# Designing a minibinder against glutathione transferase

The target was a glutathione transferase from Basidiomycota.

Target sequence: MSHGKQITLYTHVGGPNGWKVAFVLEELGLTYESIYLDFAKGEHKAPEYTKYNPNGRIPTIIDHQNNDFVIWESNAILLYLIEKYDKDNKLGVSGDDKYKLLQWLFFQASGQGPYFGQAFWFKNLHAEKLPSAIERYEKETQRVFSVLESVLSKQEWLVGNKPTIADISFITWNRSAFNGILKGLPGVDVEKDYPSVYKWHKKLEERPAVQKVLAEQAKLLNKH

Starting binder sequence: NKDAANFLLVAYDMVDEFLEDAEDSADIKRLKRKGDAIRRLLHRYYDEGDEDLDVDKEELLSL

Backbone model:
């Protein structure tokens, strides 16, 4: 890729996991160019892309300053970026806290994103209304927030007493839950039921790098 | 309606999330129709100033 930027980011205009990588690229001040794949045309499954990512999903980055190193899985990308370029440890941790950081990244990748996705699917996108599936995944969404609340009621950030990639990794899927899964659900009020989670998410969302990326996404979605 | 706009933004994200893995042509067509409808509603809210816009989730689900 000859665009002159350090990072190529393969992503999409929608999709929560691509945007989480953009948050960290902006936080670290790294230069990048985004390539937005067209999923309806199958560009993410074409050999031109799958030669970089055999899973055929976004995101993937190419790091042109590291011999065109290719890596995929959004949380693995976040770890790579802080290990290589976060010299002041702005978004990372040291010592055994690195294992706590990994703990939260695995929880996000295995327990938040996929399960929130299923909740949204059955509630809002599935062609058939299946009340028991909807209820199952709505309850799991609430359980995940209760785990986060139990920790965040006792500490401001997930690990290291400061914002890290662990905290940032939750932003886009939190937004899916707040606005698309739990909003209007009888007997549930996110700000009242999960006040520490709510406060923590608001602080993350208000970060300048996050606001810049969210504004860019909104601009692209509004483009006609 | 701000709640409607917030729902539409995350709904578009999720349409894309599931379009990423869709293999059945009927599912791809259905998800694309939903994505197109969501973008039209977002355009009405943000560019045409329809701040009273409300989303019938059951109608959107049926597309």
């Amino acid at each position: 890729m000859s665009h002159g930027k350090q990072i190529t980011l393969y992503t999409h205009v929608g999709g929560p996991n691509g945007w989480k990588v953009a948050f960290v690229l902006e936080e670290l001040g790294l230069t990048y160019e985004s390539i937005y794949l067209d999923f309806a045309k199958g560009e993410h499954k074409a050999p031109e892309y799958t030669k970089y990512n055999p899973n055929g999903r976004i995101p993937t980055i190419i790091d042109h300053q590291n011999n065109d190193f290719v890596i995929w899985e959004s949380n693995a990308i976040l770890l790579y970026l802080i290990e290589k370029y976060d010299k002041d440890n702005k978004l990372g941790v040291s010592g055994d806290d690195k294992y706590k950081l990994l703990q939260w990244l695995f929880f996000q990748a295995s327990g938040q994103g996929p399960y929130f996705g299923q909740a949204f699917w059955f509630k809002n996108l599935h062609a058939e209304k299946l009340p028991s599936a909807i209820e199952r995944y709505e309850k799991e969404t609430q359980r995940v927030f209760s785990v986060l609340e139990s920790v965040l009621s006792k500490q401001e950030w997930l690990v290291g007493n400061k914002p890290t990639i662990a905290d940032i990794s939750f932003i886009t899927w939190n937004r899916s839950a707040f606005n698309g899964i739990l909003k209007g659900l009888p007997g549930v009020d996110v700000e009242k039921d999960y006040p520490s989670v709510y406060k923590w998410h608001k602080k993350l969302e208000e970060r300048p790098a996050v606001q810049k990326v969210l504004a860019e996404q909104a601009k692209l979605l509004n483009k006609h | 309606n701000k709640d409607a706009a917030n729902f539409l933004l995350v709904a578009y994200d999720m349409v894309d999330e599931f379009l990423e893995d869709a293999e059945d042509s009927a599912d791809i067509k259905r998800l694309k129709r939903k994505g197109d409808a969501i973008r039209r509603l977002l355009h009405r809210y943000y560019d045409e100033g329809d701040e009273d816009l409300d989303v019938d989730k059951e109608e959107l689900l049926s597309l």

Every structure and binding outcome here was computed, and none was measured.

## 1. Positions 14 and 17

The first step changed binder methionine 14 to histidine and glutamate 17 to methionine. Both original residues touched target Pro16 and Trp173, and Met14 also met target Phe120. The predicted effect was neutral, so the starting design remained the incumbent, the best so far. Both new residues lost Pro16, while His14 hydrogen-bonded to target Ser176. These changes may have offset each other.

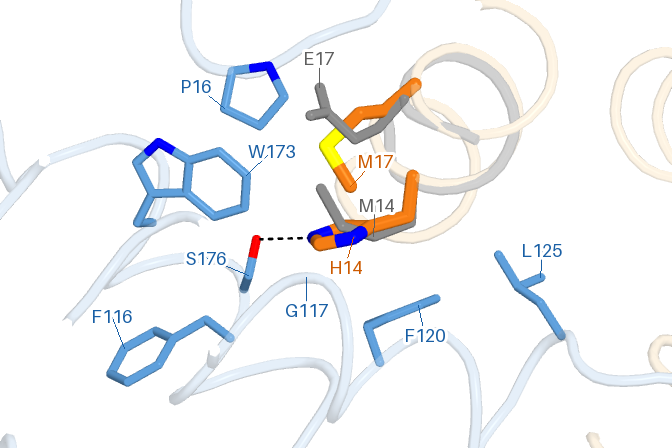
Methionine 14 to histidine and glutamate 17 to methionine, with old side chains gray, new ones orange, and target residues including Pro16, Trp173 and Ser176 blue. Throughout, dashed lines are the polar contacts of just the one model drawn; the text goes by what most predictions agree on, which may be fewer bonds.

## 2. Positions 17 and 30

Binder glutamate 17 went to aspartate and arginine 30 to valine. On the target, the glutamate had touched Pro16 and Trp173, while the arginine touched Ala127 and hydrogen-bonded to the Leu125 backbone. A large predicted loss followed. No reliable bound structure emerged, leaving the cause unclear.

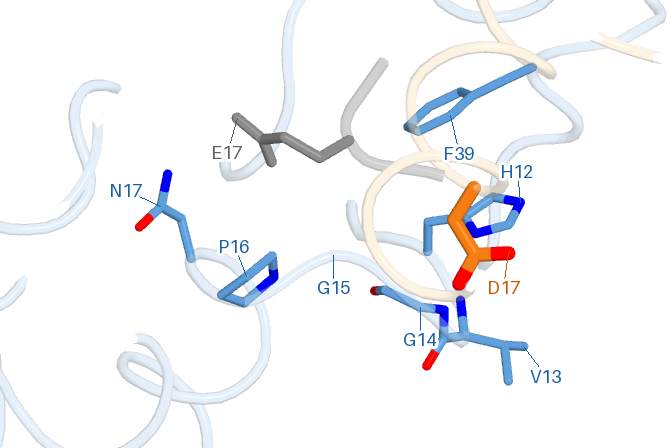
Glutamate 17 to aspartate, laid onto the incumbent's pose near target Gly15 and Pro16.

## 3. Positions 13 and 17

This step changed binder aspartate 13 to tyrosine and glutamate 17 to aspartate. Both had touched target Pro16, and Asp13 hydrogen-bonded to target Gln217. The pair was expected to hurt. Tyr13 kept that bond but shifted onto target Gly14 and Leu221, while Asp17 fell short of target Trp173. Added bulk at 13 or reduced reach at 17 could have been responsible.

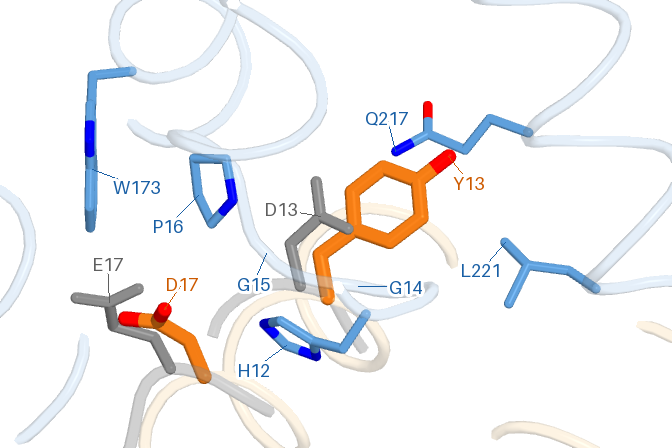
Aspartate 13 to tyrosine and glutamate 17 to aspartate, with target Pro16, Trp173 and Gln217.

## 4. Positions 9 and 46

Binder leucine 9, which grazed target Leu221, went to valine, and tyrosine 46, which rested on target Asn222, went to leucine. The result was a predicted loss. Val9 settled against Leu221, but Leu46 made little contact, and binder Phe7 lost target Phe120 and Asn124. The binder may have shifted in its site.

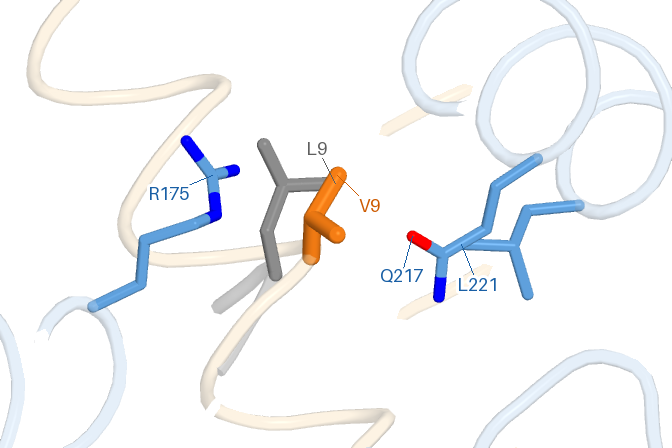
Leucine 9 to valine, near target Arg175, Gln217 and Leu221.

## 5. Positions 20 and 39

The binder mutations were glutamate 20 to tyrosine and arginine 39 to methionine. On the target, the glutamate had lain against Phe39 and Arg57, with backbone-mediated hydrogen bonds to His44 and Ile58. The arginine had touched target Leu221 and bonded to the Leu220 backbone. The pair was expected to hurt greatly. The variant could not be placed reliably, perhaps because those polar anchors were gone.

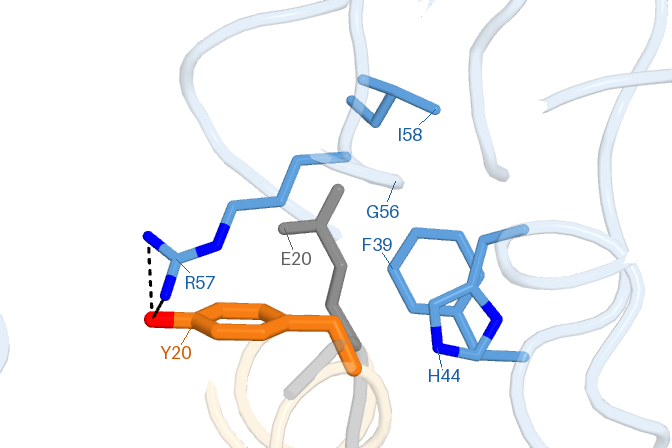
Glutamate 20 to tyrosine, among target Phe39, His44, Arg57 and Ile58.

## 6. Positions 13 and 61

Binder aspartate 13 to tyrosine was paired with leucine 61 to alanine. The aspartate had met target Pro16 and Gln217, and the leucine target Asn124 and Leu125. This brought a predicted loss. Ala61 made no lasting contact, probably being too short, and binder Phe7 and Ala11 lost target Phe120. Tyr13 sat as in step 3, which made it a suspect, although it was never tested alone.

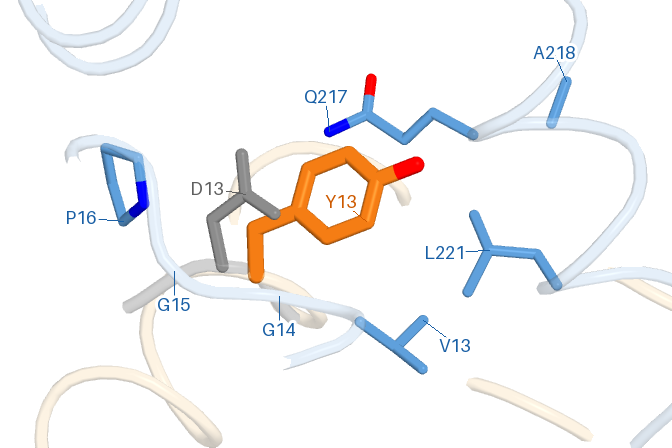
Aspartate 13 to tyrosine, beside target Gly14, Gln217 and Leu221.

## 7. Positions 7 and 11

Next came binder phenylalanine 7 to methionine and alanine 11 to leucine. Both had touched target Phe120, and the phenylalanine also reached target Asn124 and Gly180. The predicted loss was large, with no dependable binding geometry. Removing an aromatic ring while enlarging its neighbor may have spoiled the fit around Phe120.

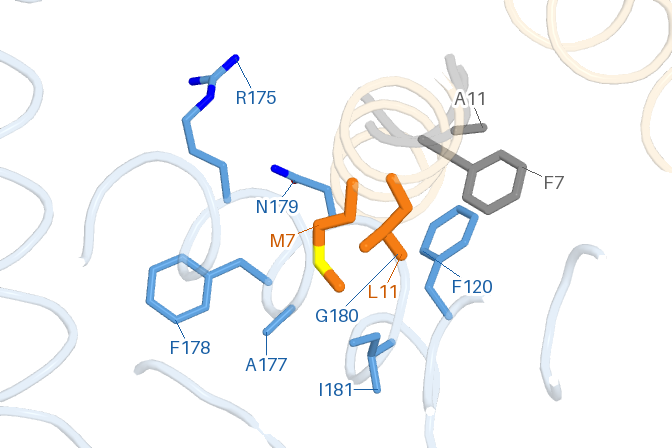
Phenylalanine 7 to methionine and alanine 11 to leucine, laid onto the incumbent's pose near target Phe120 and Gly180.

## 8. Positions 14 and 28

This step changed binder methionine 14 to asparagine and isoleucine 28 to arginine. The methionine had touched target Pro16, Phe120 and Trp173, while the isoleucine only brushed target Ala40. The pair was expected to help, and this variant became the incumbent.

Asn14 hydrogen-bonded to target Ser176, and Arg28 to the backbone of target Phe39 and Ala40. Binder Asp21 also gained a salt bridge to target Lys45. Arginine's long polar reach plausibly contributed. Since a Ser176 bond had also formed in the neutral first step, that bond did not guarantee a gain.

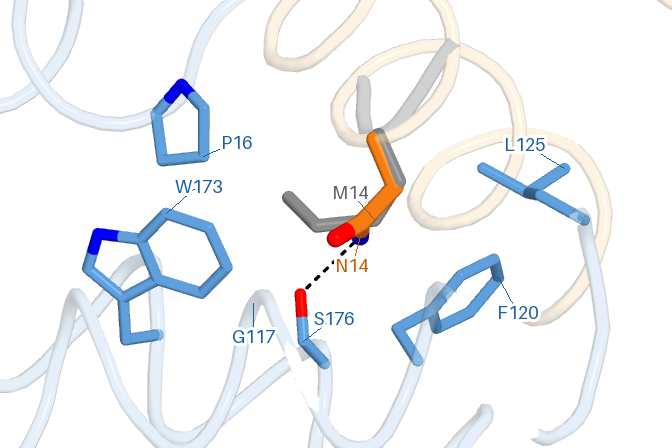
Methionine 14 to asparagine, near target Phe120, Trp173 and Ser176.

## 9. Positions 36 and 46

Binder aspartate 36, which had no stable target contact, went to leucine, and tyrosine 46, which touched target Ala218 and Asn222, went to phenylalanine. Predicted binding was essentially unchanged, and the incumbent stayed. Leu36 remained out of contact and Phe46 only grazed Asn222, suggesting that the tyrosine hydroxyl mattered little.

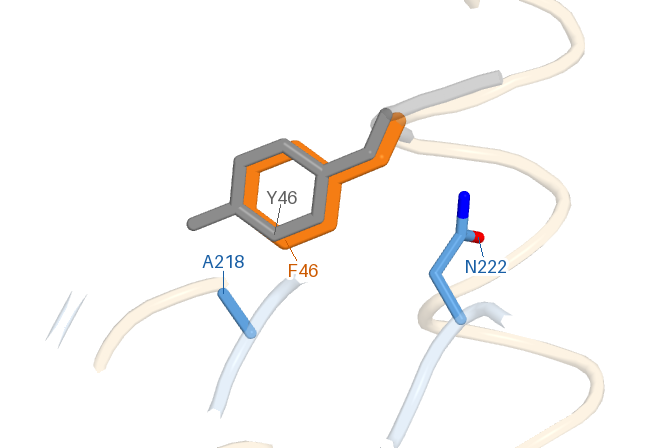
Tyrosine 46 to phenylalanine, beside target Ala218 and Asn222.

## 10. Positions 20 and 32

The binder mutations were glutamate 20 to aspartate and lysine 32 to leucine. The glutamate had engaged target Phe39, His44, Arg57 and Ile58, and the lysine target Ala40. Together they were expected to hurt. Leu32 kept its contact. Asp20 formed a salt bridge with target Lys45 as binder Asp21 lost its own, and the bonds to His44 and Ile58 disappeared. Charge alone apparently could not replace glutamate's reach.

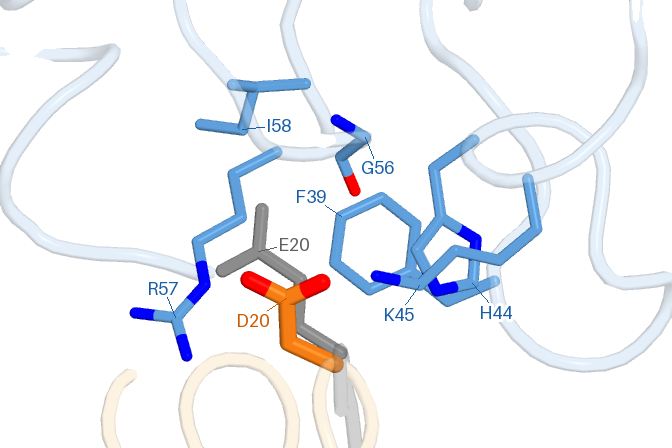
Glutamate 20 to aspartate, among target His44, Lys45, Arg57 and Ile58.

## 11. Positions 10 and 20

Binder valine 10 went to tryptophan and glutamate 20 to isoleucine. The valine had nestled against target Arg175, Ser176 and Asn179, and the glutamate against target Phe39 and Arg57. A large predicted loss resulted, without a trustworthy complex. Tryptophan may have been too bulky, and an isoleucine side chain could not hydrogen-bond to target Ile58.

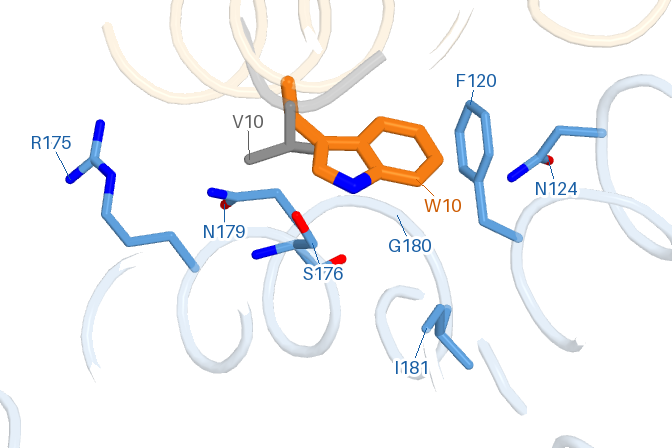
Valine 10 to tryptophan, near target Arg175, Ser176 and Asn179.

## 12. Positions 16 and 27

This step changed binder aspartate 16 to alanine and aspartate 27 to glutamate. Asp16 had hydrogen-bonded to target His12 and the Gly14 backbone, while Asp27 had no persistent target partner. The outcome was a predicted gain, and both mutations joined the incumbent.

Ala16 still touched Gly14, and Glu27 reached target Trp121. Binder Tyr12 gained target His12, binder Asp13 gained target Gly15, and binder Glu17 formed a salt bridge with target Arg57. A smaller residue at 16 may have let the helix settle against the target's glycine-rich loop, though Glu27 could also have contributed.

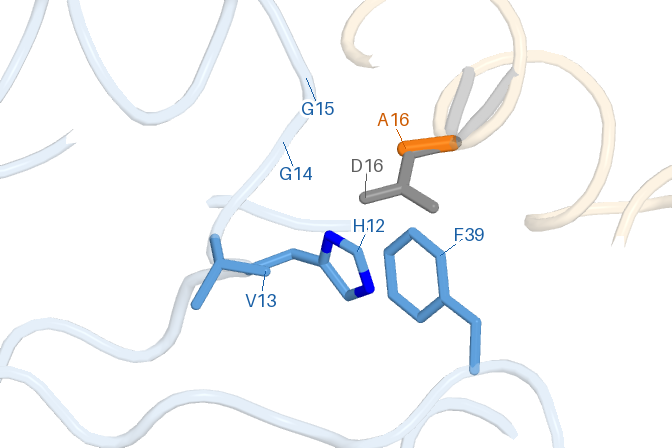
Aspartate 16 to alanine, beside target His12, Gly14 and Gly15.

## 13. Positions 47 and 61

Binder aspartate 47, which touched target Asn222, went to valine, and leucine 61, which touched target Asn124, went to glutamine. These mutations were expected to help and were carried forward. Both kept their contacts. Gln61 also reached target Leu125 and Lys129, hydrogen-bonding to that lysine and the target His126 backbone. Its amide probably suited this polar patch, although its effect was not isolated.

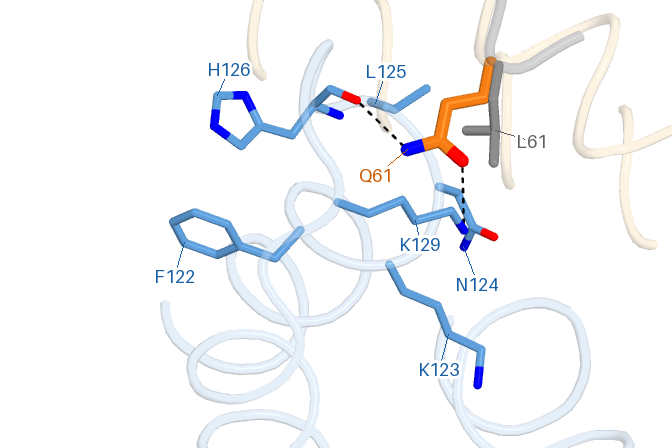
Leucine 61 to glutamine, near target Asn124, Leu125, His126 and Lys129.

## 14. Positions 15 and 47

Next were binder valine 15 to tryptophan and valine 47 to glutamine. The valines had touched target Leu125 and Asn222, respectively. The pair was expected to hurt severely, and no convincing bound arrangement was found. Crowding by tryptophan was plausible, but there were no contacts to confirm it.

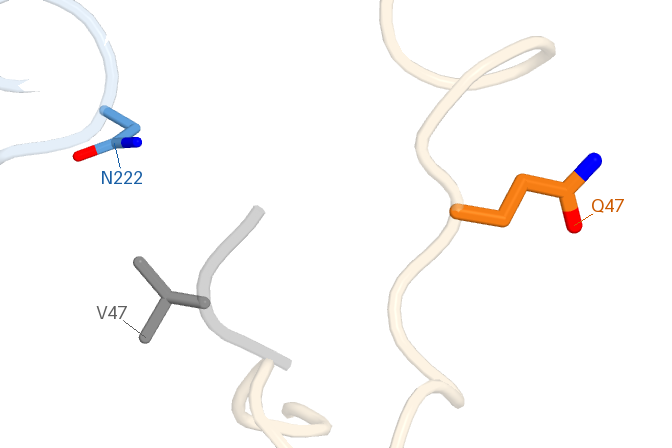
Valine 47 to glutamine, laid onto the incumbent's pose beside target Asn222.

## 15. Positions 13 and 31

Binder aspartate 13 went to arginine and leucine 31 to valine. The aspartate had hydrogen-bonded to target Gln217 and the Gly15 backbone, and the leucine lay against target Trp121. A predicted loss followed. Val31 kept its contact, but Arg13 lost those bonds and approached target Arg175. The like charges probably repelled, and bulk may have mattered, as suspected for tyrosine.

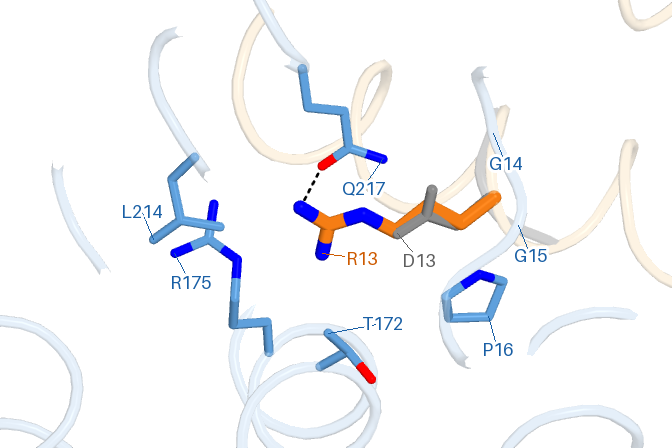
Aspartate 13 to arginine, near target Gly15, Arg175 and Gln217.

## 16. Positions 6 and 20

This step changed binder asparagine 6 to threonine and glutamate 20 to aspartate. The asparagine had touched target Asn179, and the glutamate target Phe39, His44, Arg57 and Ile58. The predicted loss was large. Thr6 kept its contact, but Asp20 lost Arg57 and Ile58, and binder Asp3, Phe7 and Val10 each lost some packing. As in step 10, aspartate seemed too short to reach Ile58.

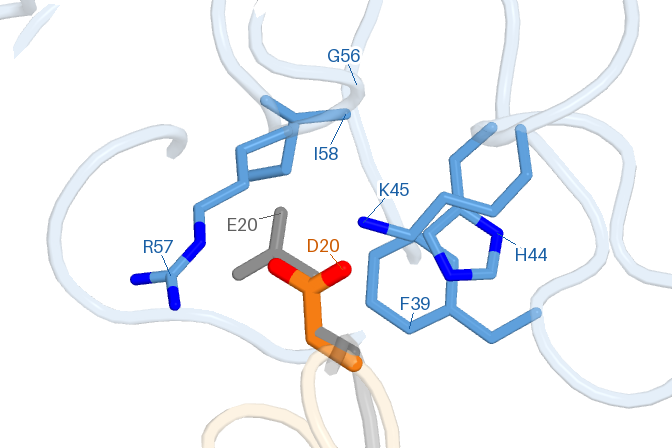
Glutamate 20 to aspartate, with target Phe39, His44, Arg57 and Ile58.

## The resulting design

The best design was the incumbent from step 13, a large predicted gain over the start. It carried Asn14, Ala16, Glu27, Arg28, Val47 and Gln61, and its interface was modelled with confidence.

Final binder sequence: NKDAANFLLVAYDNVAEFLEDAEDSAERKRLKRKGDAIRRLLHRYYVEGDEDLDVDKEELQSL

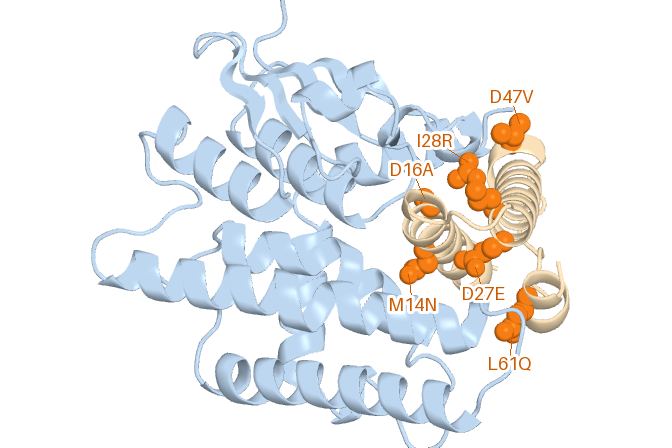
The final complex, with the target pale blue, the binder pale orange, and side chains that differ from the start as orange spheres.

## What this target wanted

The predictions favored an interface carried mainly by the binder's first helix. Aromatic Phe7 and small Ala11 met target Phe120, Phe18 met target Trp121, and compact valines at 10 and 15 lay against target Ser176 and Leu125. The preferred acids were aspartate at 13, near target Gly15 and Gln217, and glutamate at 20, long enough to reach the target Ile58 backbone. A long side chain also appeared to suit position 17.

Predicted gains came with a small polar residue at binder position 14, alanine at 16, glutamate at 27 and valine at 47, and with arginine at 28 and glutamine at 61 bonding to the target backbone.

The predictions argued against replacing binder Glu20, shortening Glu17, putting bulk or positive charge at 13, enlarging positions 10, 11 or 15, and removing Phe7, Arg30 or Arg39. Because mutations always came in pairs, each single-position preference remained an inference.